# Antibody variants against a twin-arginine translocation signal domain-containing protein

The target, from Alphaproteobacteria: MTKTQLSRRGFIGATGGALVGAAVMPAALQAAEIPVLHADGIHDDTHALEALFAGRPVQVVRENVVARYENGTVRLINGHYLTSRPVRARSEANVYTGHCTFRVGDGPALPYPELQQLA

The starting antibody Fv, with each chain numbered sequentially: VH: QVQLVQSGAEVKKPGASVKVSCKASGYTSTADLSHWVRQAPGQGLEWMGRIFPYSGETKYAPRLQDRVTMTRDTSTSTVYMELSSLRSEDTAVYYCARQHYPLNPEEPDYLYWGQGTTVTVSS VL: DVVMTQSPLSLPVTLGQPASISCKSSQSLVYTKSYTMLNWFQQRPGQSPRRLIYKLSNRASGVPDRFSGSGSGTDFTLKISRVEAEDVGVYYCMQDRQSPRTFGQGTRLEIK

Predicted starting complex, target first:
């Protein structure tokens, strides 16, 4: 009865939000839920962005939003992100953004380089 | 343009509660924040708190957090502020304000105000 | 809480002359190199407040360019280059760097 397939890896940040393949696992080894990245400036994306920056899979649900992790670099295009705390890479060189805004809590919308300056 | 219309003036006795409404019309965004600010007669402005109408999430000024509750009705685009255990020092004009965060960062940030609601607390 | 202190509290001004209002914060309002979270509001007699300046020096939509804001991380100034009759009212600085948002005590501008 028990299946030992592990959670899927690798694909991050595609438009349309489809997951590639579902794994069936024993109850004790069921895959962690893949967070949804809304990128709409309304939903709290903190956990999804943290997952993406750590190279873990996320489900991208808005059309025309690119959110990908590739070889230590995060690429974000056309996303508007609301988070409860700053979410950023160790250095700006590890993030490529185009037409994105980042808002932490009640703060103003920032481009990514300004977000990098927050304490 | 956004217009904010508040409920009418209230007269209350100490110990009662008051609930003020603020209805938004015109273009609104679910990313907006709704603030409440009050002004006692002849005095300055005091921020009371804010609600995020999309989620209902609230933040309150620590001085008021035990007595203030903010809620919303998304179907009517209305936010509410309820202040309980009223005292004479709660006599004030109560304003709602809506802070619009544009999705396009090149657009200016906007802040819209309601007309104010006078609440009088007298024994 | 961040304390906002305005001076003067009363400011009589002759029409056509400049006016200057000072505001000091008990803590830095710097958010990023580009943004300092200091706002100025005007409240005309009998009216709701109106935002004049946000993020230190940006004029809100519809605010005449005779209004300007400047300052550092804790010391701020609102200037009106030529006071007009419609400028009568109370002016407040406000910080939105930290919760709770806090206002200065207000400066009453009057035409003398």
């Amino acid at each position: 009865m028990t299946k030992t397939q592990l959670s899927r890896r690798g694909f991050i940040g595609a438009t349309g939000g489809a997951l590639v393949g579902a794994a069936v696992m024993p109850a004790a080894l069921q895959a962690a839920e893949i967070p949804v990245l809304h990128a709409d400036g309304i939903h709290d994306d903190t956990h999804a962005l943290e997952a993406l920056f750590a190279g873990r899979p996320v489900q991208v649900v808005r059309e025309n939003v690119v959110a990908r992790y590739e070889n230590g670099t995060v690429r974000l295009i056309n996303g508007h992100y609301l988070t409860s705390r700053p979410v950023r890479a160790r250095s700006e060189a590890n993030v490529y953004t185009g037409h994105c805004t980042f808002r932490v809590g009640d703060g103003p919308a920032l481009p990514y380089p300004e977000l990098q300056q927050l304490a | 343009q956004v217009q904010l219309v508040q409920s009418g003036a209230e007269v209350k006795k100490p110990g009662a509660s008051v609930k003020v409404s603020c209805k938004a019309s015109g273009y609104t965004s679910t990313a907006d924040l709704s603030h409440w600010v009050r002004q006692a007669p002849g005095q300055g402005l005091e921020w009371m708190g804010r609600i995020f109408p999309y989620s209902g999430e609230t933040k309150y000024a620590p001085r008021l957090q035990d007595r203030v509750t903010m809620t919303r009705d998304t179907s009517t685009s209305t936010v509410y502020m309820e202040l309980s255990s009223l005292r004479s020092e709660d006599t004030a004009v109560y304003y709602c304000a809506r802070q619009h965060y544009p999705l396009n960062p090149e657009e200016p940030d906007y802040l819209y105000w309601g007309q104010g609601t006078t609440v009088t607390v007298s024994s | 809480d961040v304390v906002m202190t305005q001076s003067p509290l009363s400011l009589p001004v002759t029409l056509g002359q400049p006016a200057s209002i000072s505001c000091k914060s008990s803590q830095s309002l710097v958010y990023t190199k580009s943004y300092t979270m200091l706002n100025w509001f005007q409240q005309r007699p009998g009216q709701s407040p109106r935002r004049l300046i946000y993020k230190l020096s940006n004029r809100a939509s519809g605010v005449p360019d005779r209004f300007s804001g400047s300052g550092s991380g804790t010391d701020f100034t609102l200037k009106i280059s030529r006071v007009e009759a419609e400028d009568v009212g109370v002016y407040y600085c406000m910080q939105d760097r930290q919760s709770p948002r806090t206002f200065g005590q207000g400066t009453r501008l009057e035409i003398k």

Nothing here is measured in a lab: every structure and every outcome is a computed prediction.

## Light Y31V

Does light Y31V leave binding better or worse than in the starting design, the first parent?

Result: Far worse, by prediction. Light Tyr31, in CDR-L1, rests against target Pro108, Leu110 and Leu118. Valine may be too short for this hydrophobic patch, though the variant has no reliable pose to inspect.

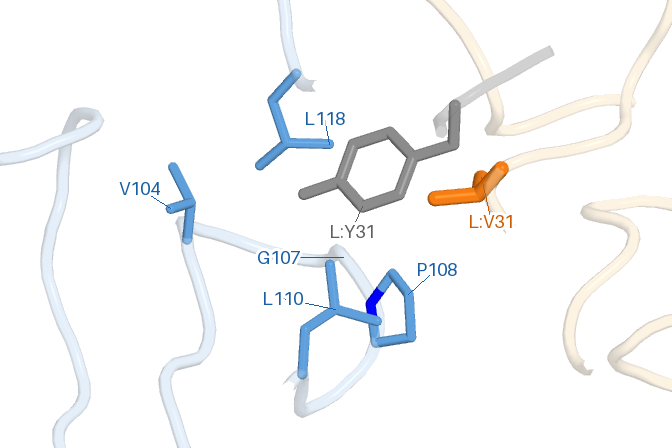
Light Y31V, with the old side chain in gray, the new in orange, and target residues including Pro108, Leu110 and Leu118 in blue. The close-ups each come from a single predicted structure, whose polar contacts are dashed; only those that persist from model to model count as bonds in the text.

## Light Y31V/K33S

What is the call on light Y31V/K33S: keep, cut or indifferent?

Result: Cut; predicted binding worsens sharply. Light Lys33 lies against target Gln117 and hydrogen-bonds to it through its own backbone. The variant cannot be placed with confidence, but valine alone already has that effect, so this says little about serine.

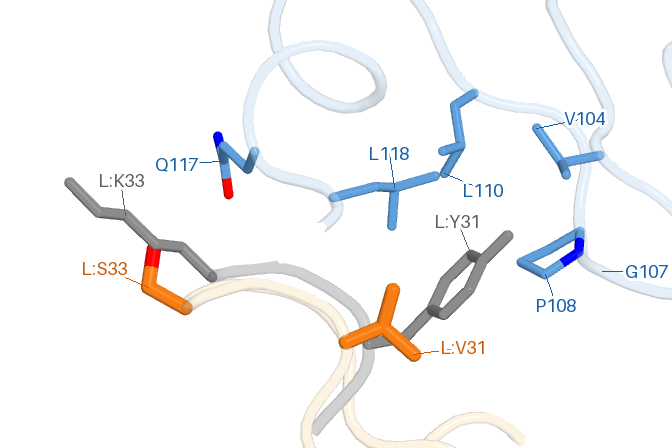
Light Y31V/K33S, overlaid on the parent's pose, near target Pro108, Gln117 and Leu118.

## Light Y31A

Is binding lower or higher after light Y31A?

Result: Much lower, as modelled. Alanine leaves only a methyl group where the ring meets the target's proline and leucines, and no convincing complex forms. Lost hydrophobic packing is the likely cause.

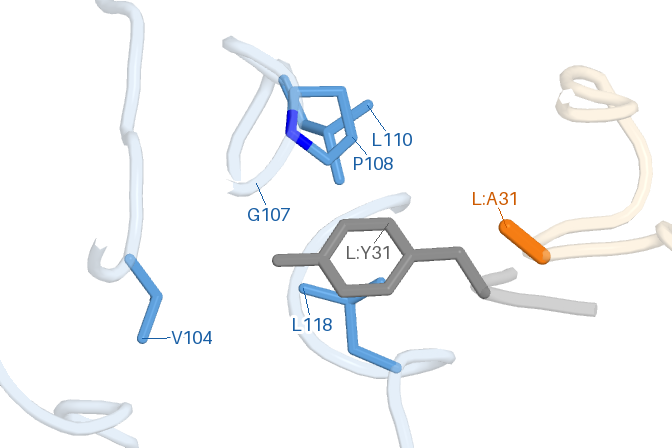
Light Y31A beside target Pro108, Leu110 and Leu118.

## Light Y31F/K33R

Does light Y31F/K33R bring stronger binding than the parent's?

Result: No, predicted binding weakens. Light Phe31 keeps tyrosine's packing partners, light Arg33 keeps lysine's hold on target Gln117, and light Tyr35 gains contact with target Glu114. These contacts don't explain the drop, and either substitution could be responsible.

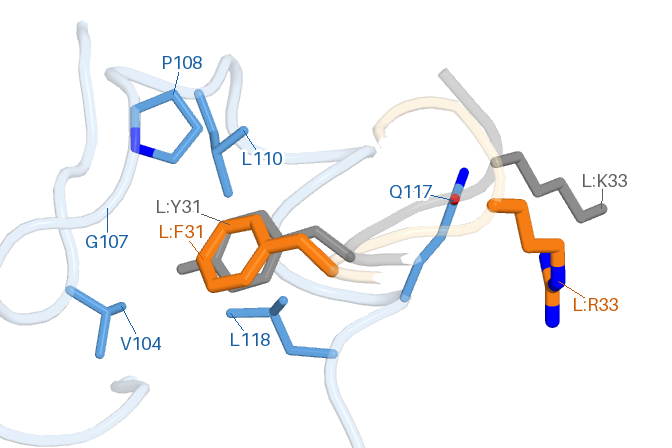
Light Y31F/K33R with target Pro108, Leu110, Gln117 and Leu118.

## Heavy F52L and light Y35H/M37V

In which direction does heavy F52L with light Y35H/M37V push binding?

Result: Steeply downward in the prediction. In the parent, heavy Phe52 meets target Ile42 and Leu82, light Tyr35 meets target Leu110, and light Met37 meets target Pro108. Shrinking all three plausibly exposes nonpolar surface, but the new pose is too uncertain to tell.

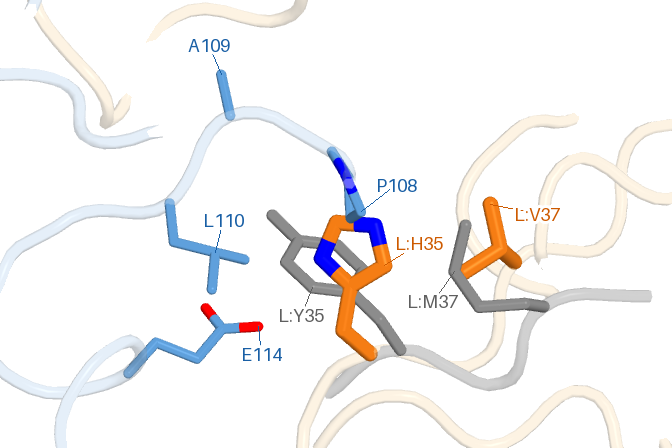
Light Y35H/M37V near target Pro108 and Leu110.

## Light Y31L

Were the binder to carry light Y31L, how would it fare?

Result: Worse than the parent, by prediction. Leucine still reaches target Pro108 and Leu118 but misses Leu110, suggesting an incomplete stand-in for the ring. New packing of heavy Ala31 on target Ile42, and of light Tyr35 on target Glu114, does not compensate.

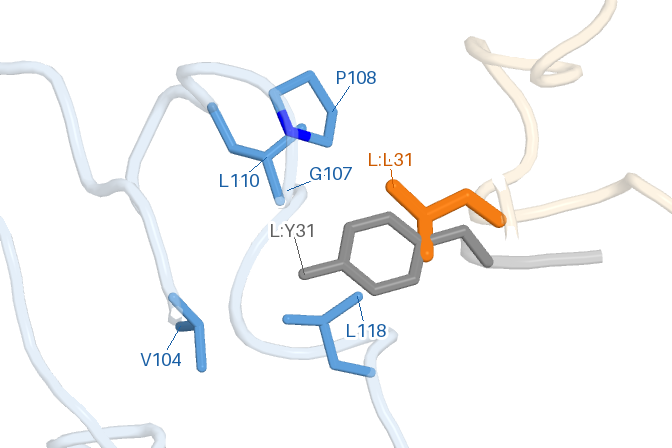
Light Y31L facing target Pro108, Leu110 and Leu118.

## Heavy T30W and light T32N/S34Y

Does heavy T30W with light T32N/S34Y leave the antibody with a stronger or weaker hold on the target than the parent has?

Result: Far weaker, as computed. In the parent, light Thr32 and Ser34 both hydrogen-bond to target Glu114, while heavy Thr30 only grazes target Ile42. Added bulk or disrupted hydrogen bonds could be at fault, but no dependable pose emerges.

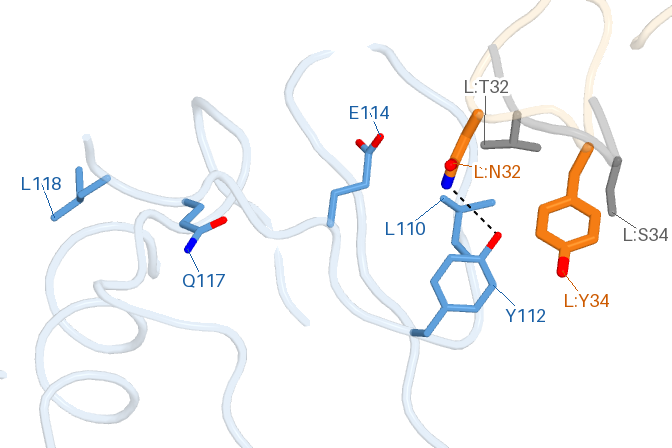
Light T32N/S34Y near target Leu110, Glu114 and Gln117.

## Heavy Y54L and light Y31I

Is heavy Y54L with light Y31I one to keep, cut or shrug at?

Result: Cut; modelled binding falls a long way. Heavy Tyr54 lies against target Ile42 and His43 and hydrogen-bonds to the histidine, which a leucine side chain cannot do. With light Tyr31 also gone and the pose unresolved, the damage cannot be apportioned.

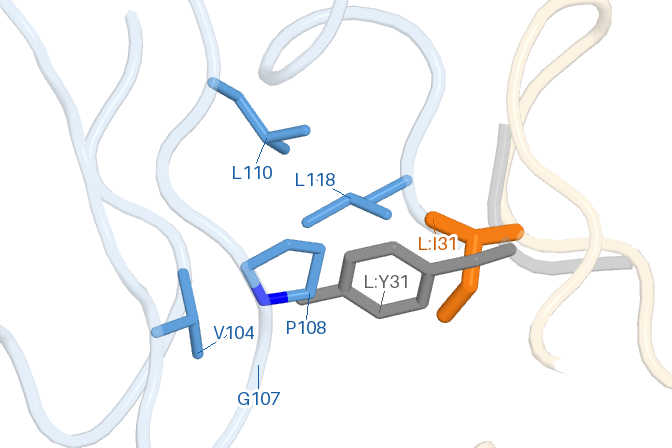
Light Y31I, overlaid on the parent's pose, near target Pro108, Leu110 and Leu118.

## Heavy N104F and light S34R

Is binding lower or higher after heavy N104F with light S34R?

Result: Higher, by prediction, and this variant becomes the parent. Heavy Asn104 has no stable partner, whereas phenylalanine settles against target His80 and Thr101. Light Arg34 replaces serine's hydrogen bond to target Glu114 with packing and a salt bridge, a natural pairing for a carboxylate.

CDR-H3 also adjusts: the backbone of heavy Leu103 now hydrogen-bonds to target Thr101, and heavy Pro105 shifts from that threonine to target Ala109. Either substitution, or both, may supply the gain.

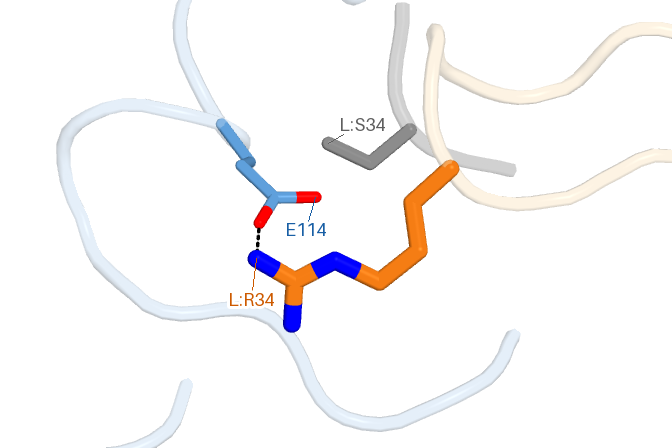
Light S34R beside target Glu114.

## Heavy F52R

Does heavy F52R bring stronger binding than the parent's?

Result: Yes, predicted binding strengthens, and the substitution is carried forward. In this parent, heavy Phe52 merely brushes target Ile42. Arginine lies against target Leu82, hydrogen-bonds to the backbone of target Gly105 and forms a salt bridge with target Asp106. Its long stem and charged tip appear to suit this mixed surface well enough to outweigh any repulsion from nearby target Arg103.

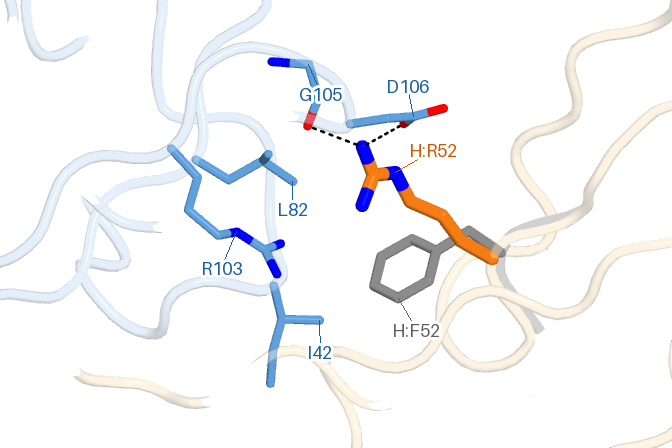
Heavy F52R among target Ile42, Leu82, Arg103, Gly105 and Asp106.

## Heavy T30M/K59R and light Y31I

Which way does heavy T30M/K59R with light Y31I move binding?

Result: Downward, as modelled. Heavy Met30 touches target Ile42 as threonine does, while heavy Arg59 loses lysine's faint contact with target Asp106. Light Ile31 keeps target Pro108 and Leu118 but gives up Gly107 and Leu110, and light Lys55 leaves target Pro108. Thinner packing on this loop is a plausible cause, though it is not isolated here.

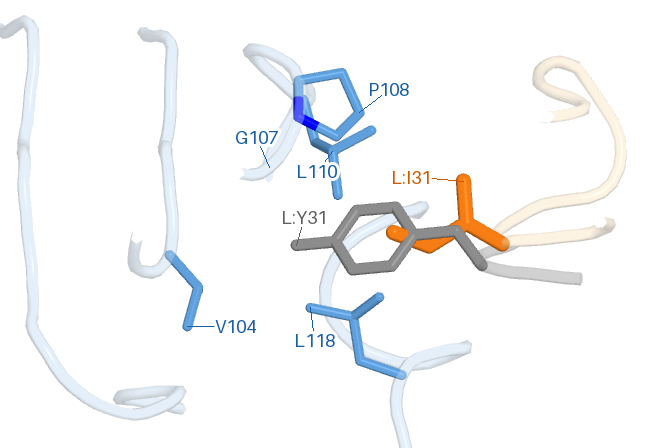
Light Y31I with target Gly107, Pro108, Leu110 and Leu118.

## Light Y31D/T32N

How would a binder carrying light Y31D/T32N compare with the parent?

Result: It is expected to fare far worse. Aspartate puts a charge where light Tyr31 covers nonpolar surface, and asparagine may disturb the hydrogen bond from light Thr32 to target Glu114. Without a trustworthy pose, both remain inferences.

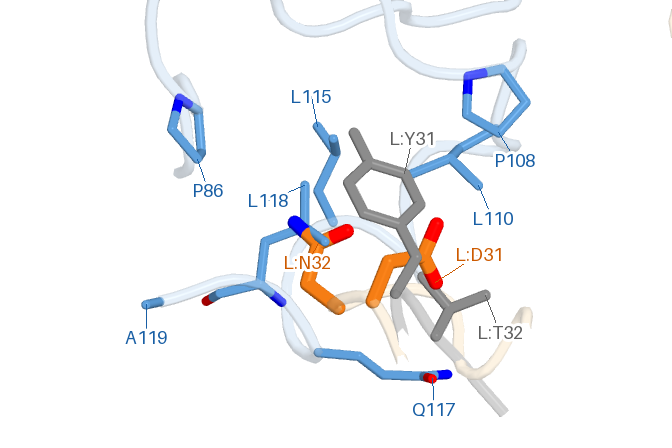
Light Y31D/T32N, overlaid on the parent's pose, near target Pro108, Leu110, Gln117 and Leu118.

## Heavy A31Y and light M37Y

Does heavy A31Y with light M37Y leave binding better or worse than the parent's?

Result: Much worse in the prediction. Heavy Ala31 hardly reaches target Arg103, while tyrosine contacts target Gly41 and hydrogen-bonds to the backbone of target Asp40. Light Tyr37 keeps methionine's contact with target Pro108. However, heavy Leu103 loses its backbone bond to target Thr101, and light Tyr31 leaves target Leu110, so the larger rings may nudge the interface out of position.

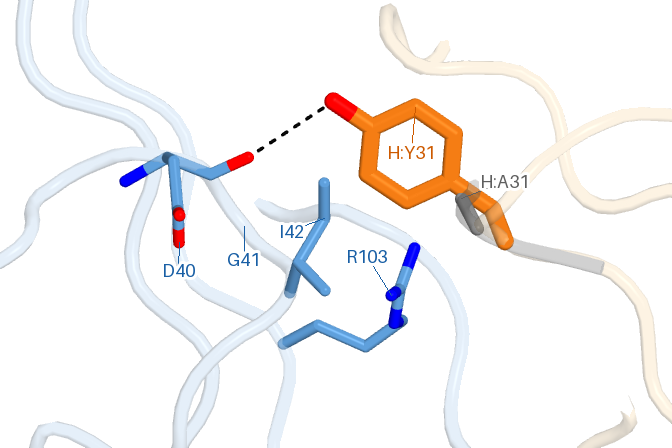
Heavy A31Y near target Asp40, Gly41, Ile42 and Arg103.

## Light T32Y/R101G

Keep, cut or indifferent: where does light T32Y/R101G land?

Result: Cut; computed binding drops sharply. Light Tyr32 lies along target Glu114, Gln117 and Leu118, but lacks threonine's hydrogen bond to Glu114 and packing on Leu110. Light Lys33 also loses its backbone bond to target Gln117, and new contacts with target Ala109 and Pro111 bring no rescue. Neither residue at light position 101 steadily touches the target, though glycine could loosen CDR-L3.

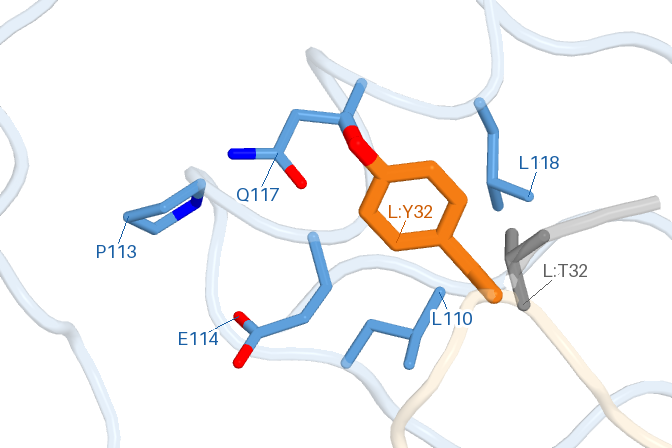
Light T32Y beside target Leu110, Glu114, Gln117 and Leu118.

## Heavy Y101L/F104N and light K33S

Is binding lower or higher after heavy Y101L/F104N with light K33S?

Result: Higher, by prediction, making this the new parent. Light Ser33 keeps the backbone hydrogen bond to target Gln117 and adds one through its hydroxyl. Heavy Leu101 still rests on target Arg103 but drops tyrosine's contacts with target Asp106. Heavy position 104 returns to asparagine, which only skims target His80, so phenylalanine is dispensable in this combination.

Nearby, light Thr32 shifts its packing from target Gln117 to Glu114, and light Tyr31 leaves target Leu110. The serine's bond may help, but credit belongs to the three substitutions together.

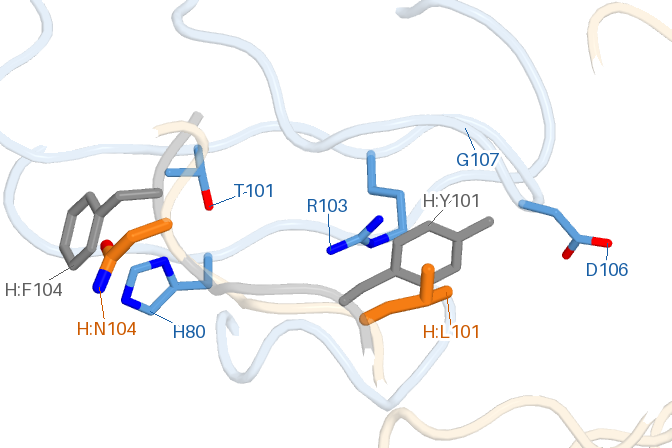
Heavy Y101L/F104N with target His80, Thr101, Arg103 and Asp106.

## Heavy A31P

Does heavy A31P strengthen binding?

Result: No; predicted binding roughly matches that of the parent, which stays. Unlike alanine, proline contacts target Ile42, but heavy Thr30 loses that same partner. This looks like an even trade, despite an added hydrogen bond from heavy Tyr54 to target His43.

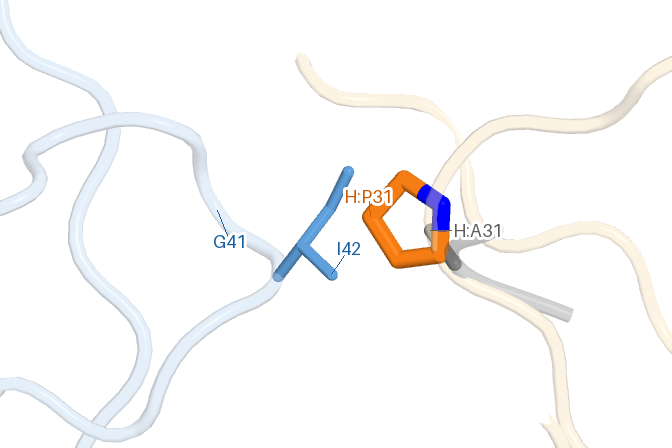
Heavy A31P beside target Gly41 and Ile42.

## Light Y31L/R34K

In which direction does light Y31L/R34K push binding?

Result: Downward, as computed. Light Leu31 keeps target Pro108 and Leu118, while light Lys34 touches target Glu114 without arginine's salt bridge. A bridge gained between heavy Lys59 and target Asp106 does not offset the changes. Since light Y31L alone also hurts, the lysine cannot take all the blame with any certainty.

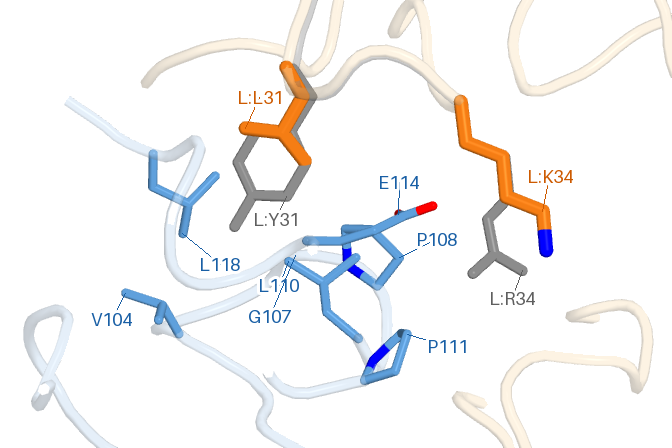
Light Y31L/R34K near target Pro108, Glu114 and Leu118.

## The best design

The best design carries heavy F52R/Y101L and light K33S/S34R. It is predicted to bind far better than the start, with a confidently modelled interface.

Its sequence: VH: QVQLVQSGAEVKKPGASVKVSCKASGYTSTADLSHWVRQAPGQGLEWMGRIRPYSGETKYAPRLQDRVTMTRDTSTSTVYMELSSLRSEDTAVYYCARQHLPLNPEEPDYLYWGQGTTVTVSS VL: DVVMTQSPLSLPVTLGQPASISCKSSQSLVYTSRYTMLNWFQQRPGQSPRRLIYKLSNRASGVPDRFSGSGSGTDFTLKISRVEAEDVGVYYCMQDRQSPRTFGQGTRLEIK

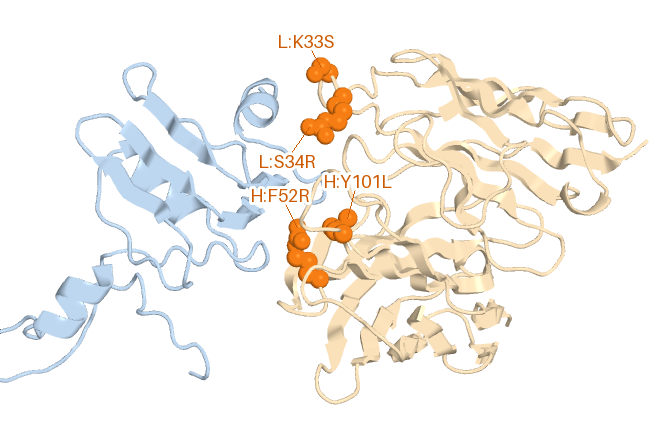
The whole final complex, with the target in pale blue, the binder in pale orange and side chains that differ from the start as orange spheres.

## What this target wants from a binder

The predictions favor positive charge opposite the target's acidic residues: heavy Arg50 and Arg52 at Asp106, and light Arg34 at Glu114. Of these, only heavy Arg52 has its benefit shown by a single substitution.

They also favor broad packing around target Pro108, Leu110 and Leu118, supplied by light Tyr31, Tyr35, Met37 and Lys55. Small hydroxyl side chains at light positions 32 and 33 fit target Glu114 and Gln117. Heavy Thr30 and Tyr54 cover target Ile42, while heavy Leu101 and Leu103 rest on target Arg103 and His80, supported by CDR-H3 backbone hydrogen bonds.

Above all, the predictions argue against replacing light Tyr31: every variant that does so loses ground, and alanine or valine alone costs heavily. Combinations that put large aromatics at heavy positions 30 or 31, or light positions 32, 34 or 37, also fare badly, although none of those substitutions is tested alone.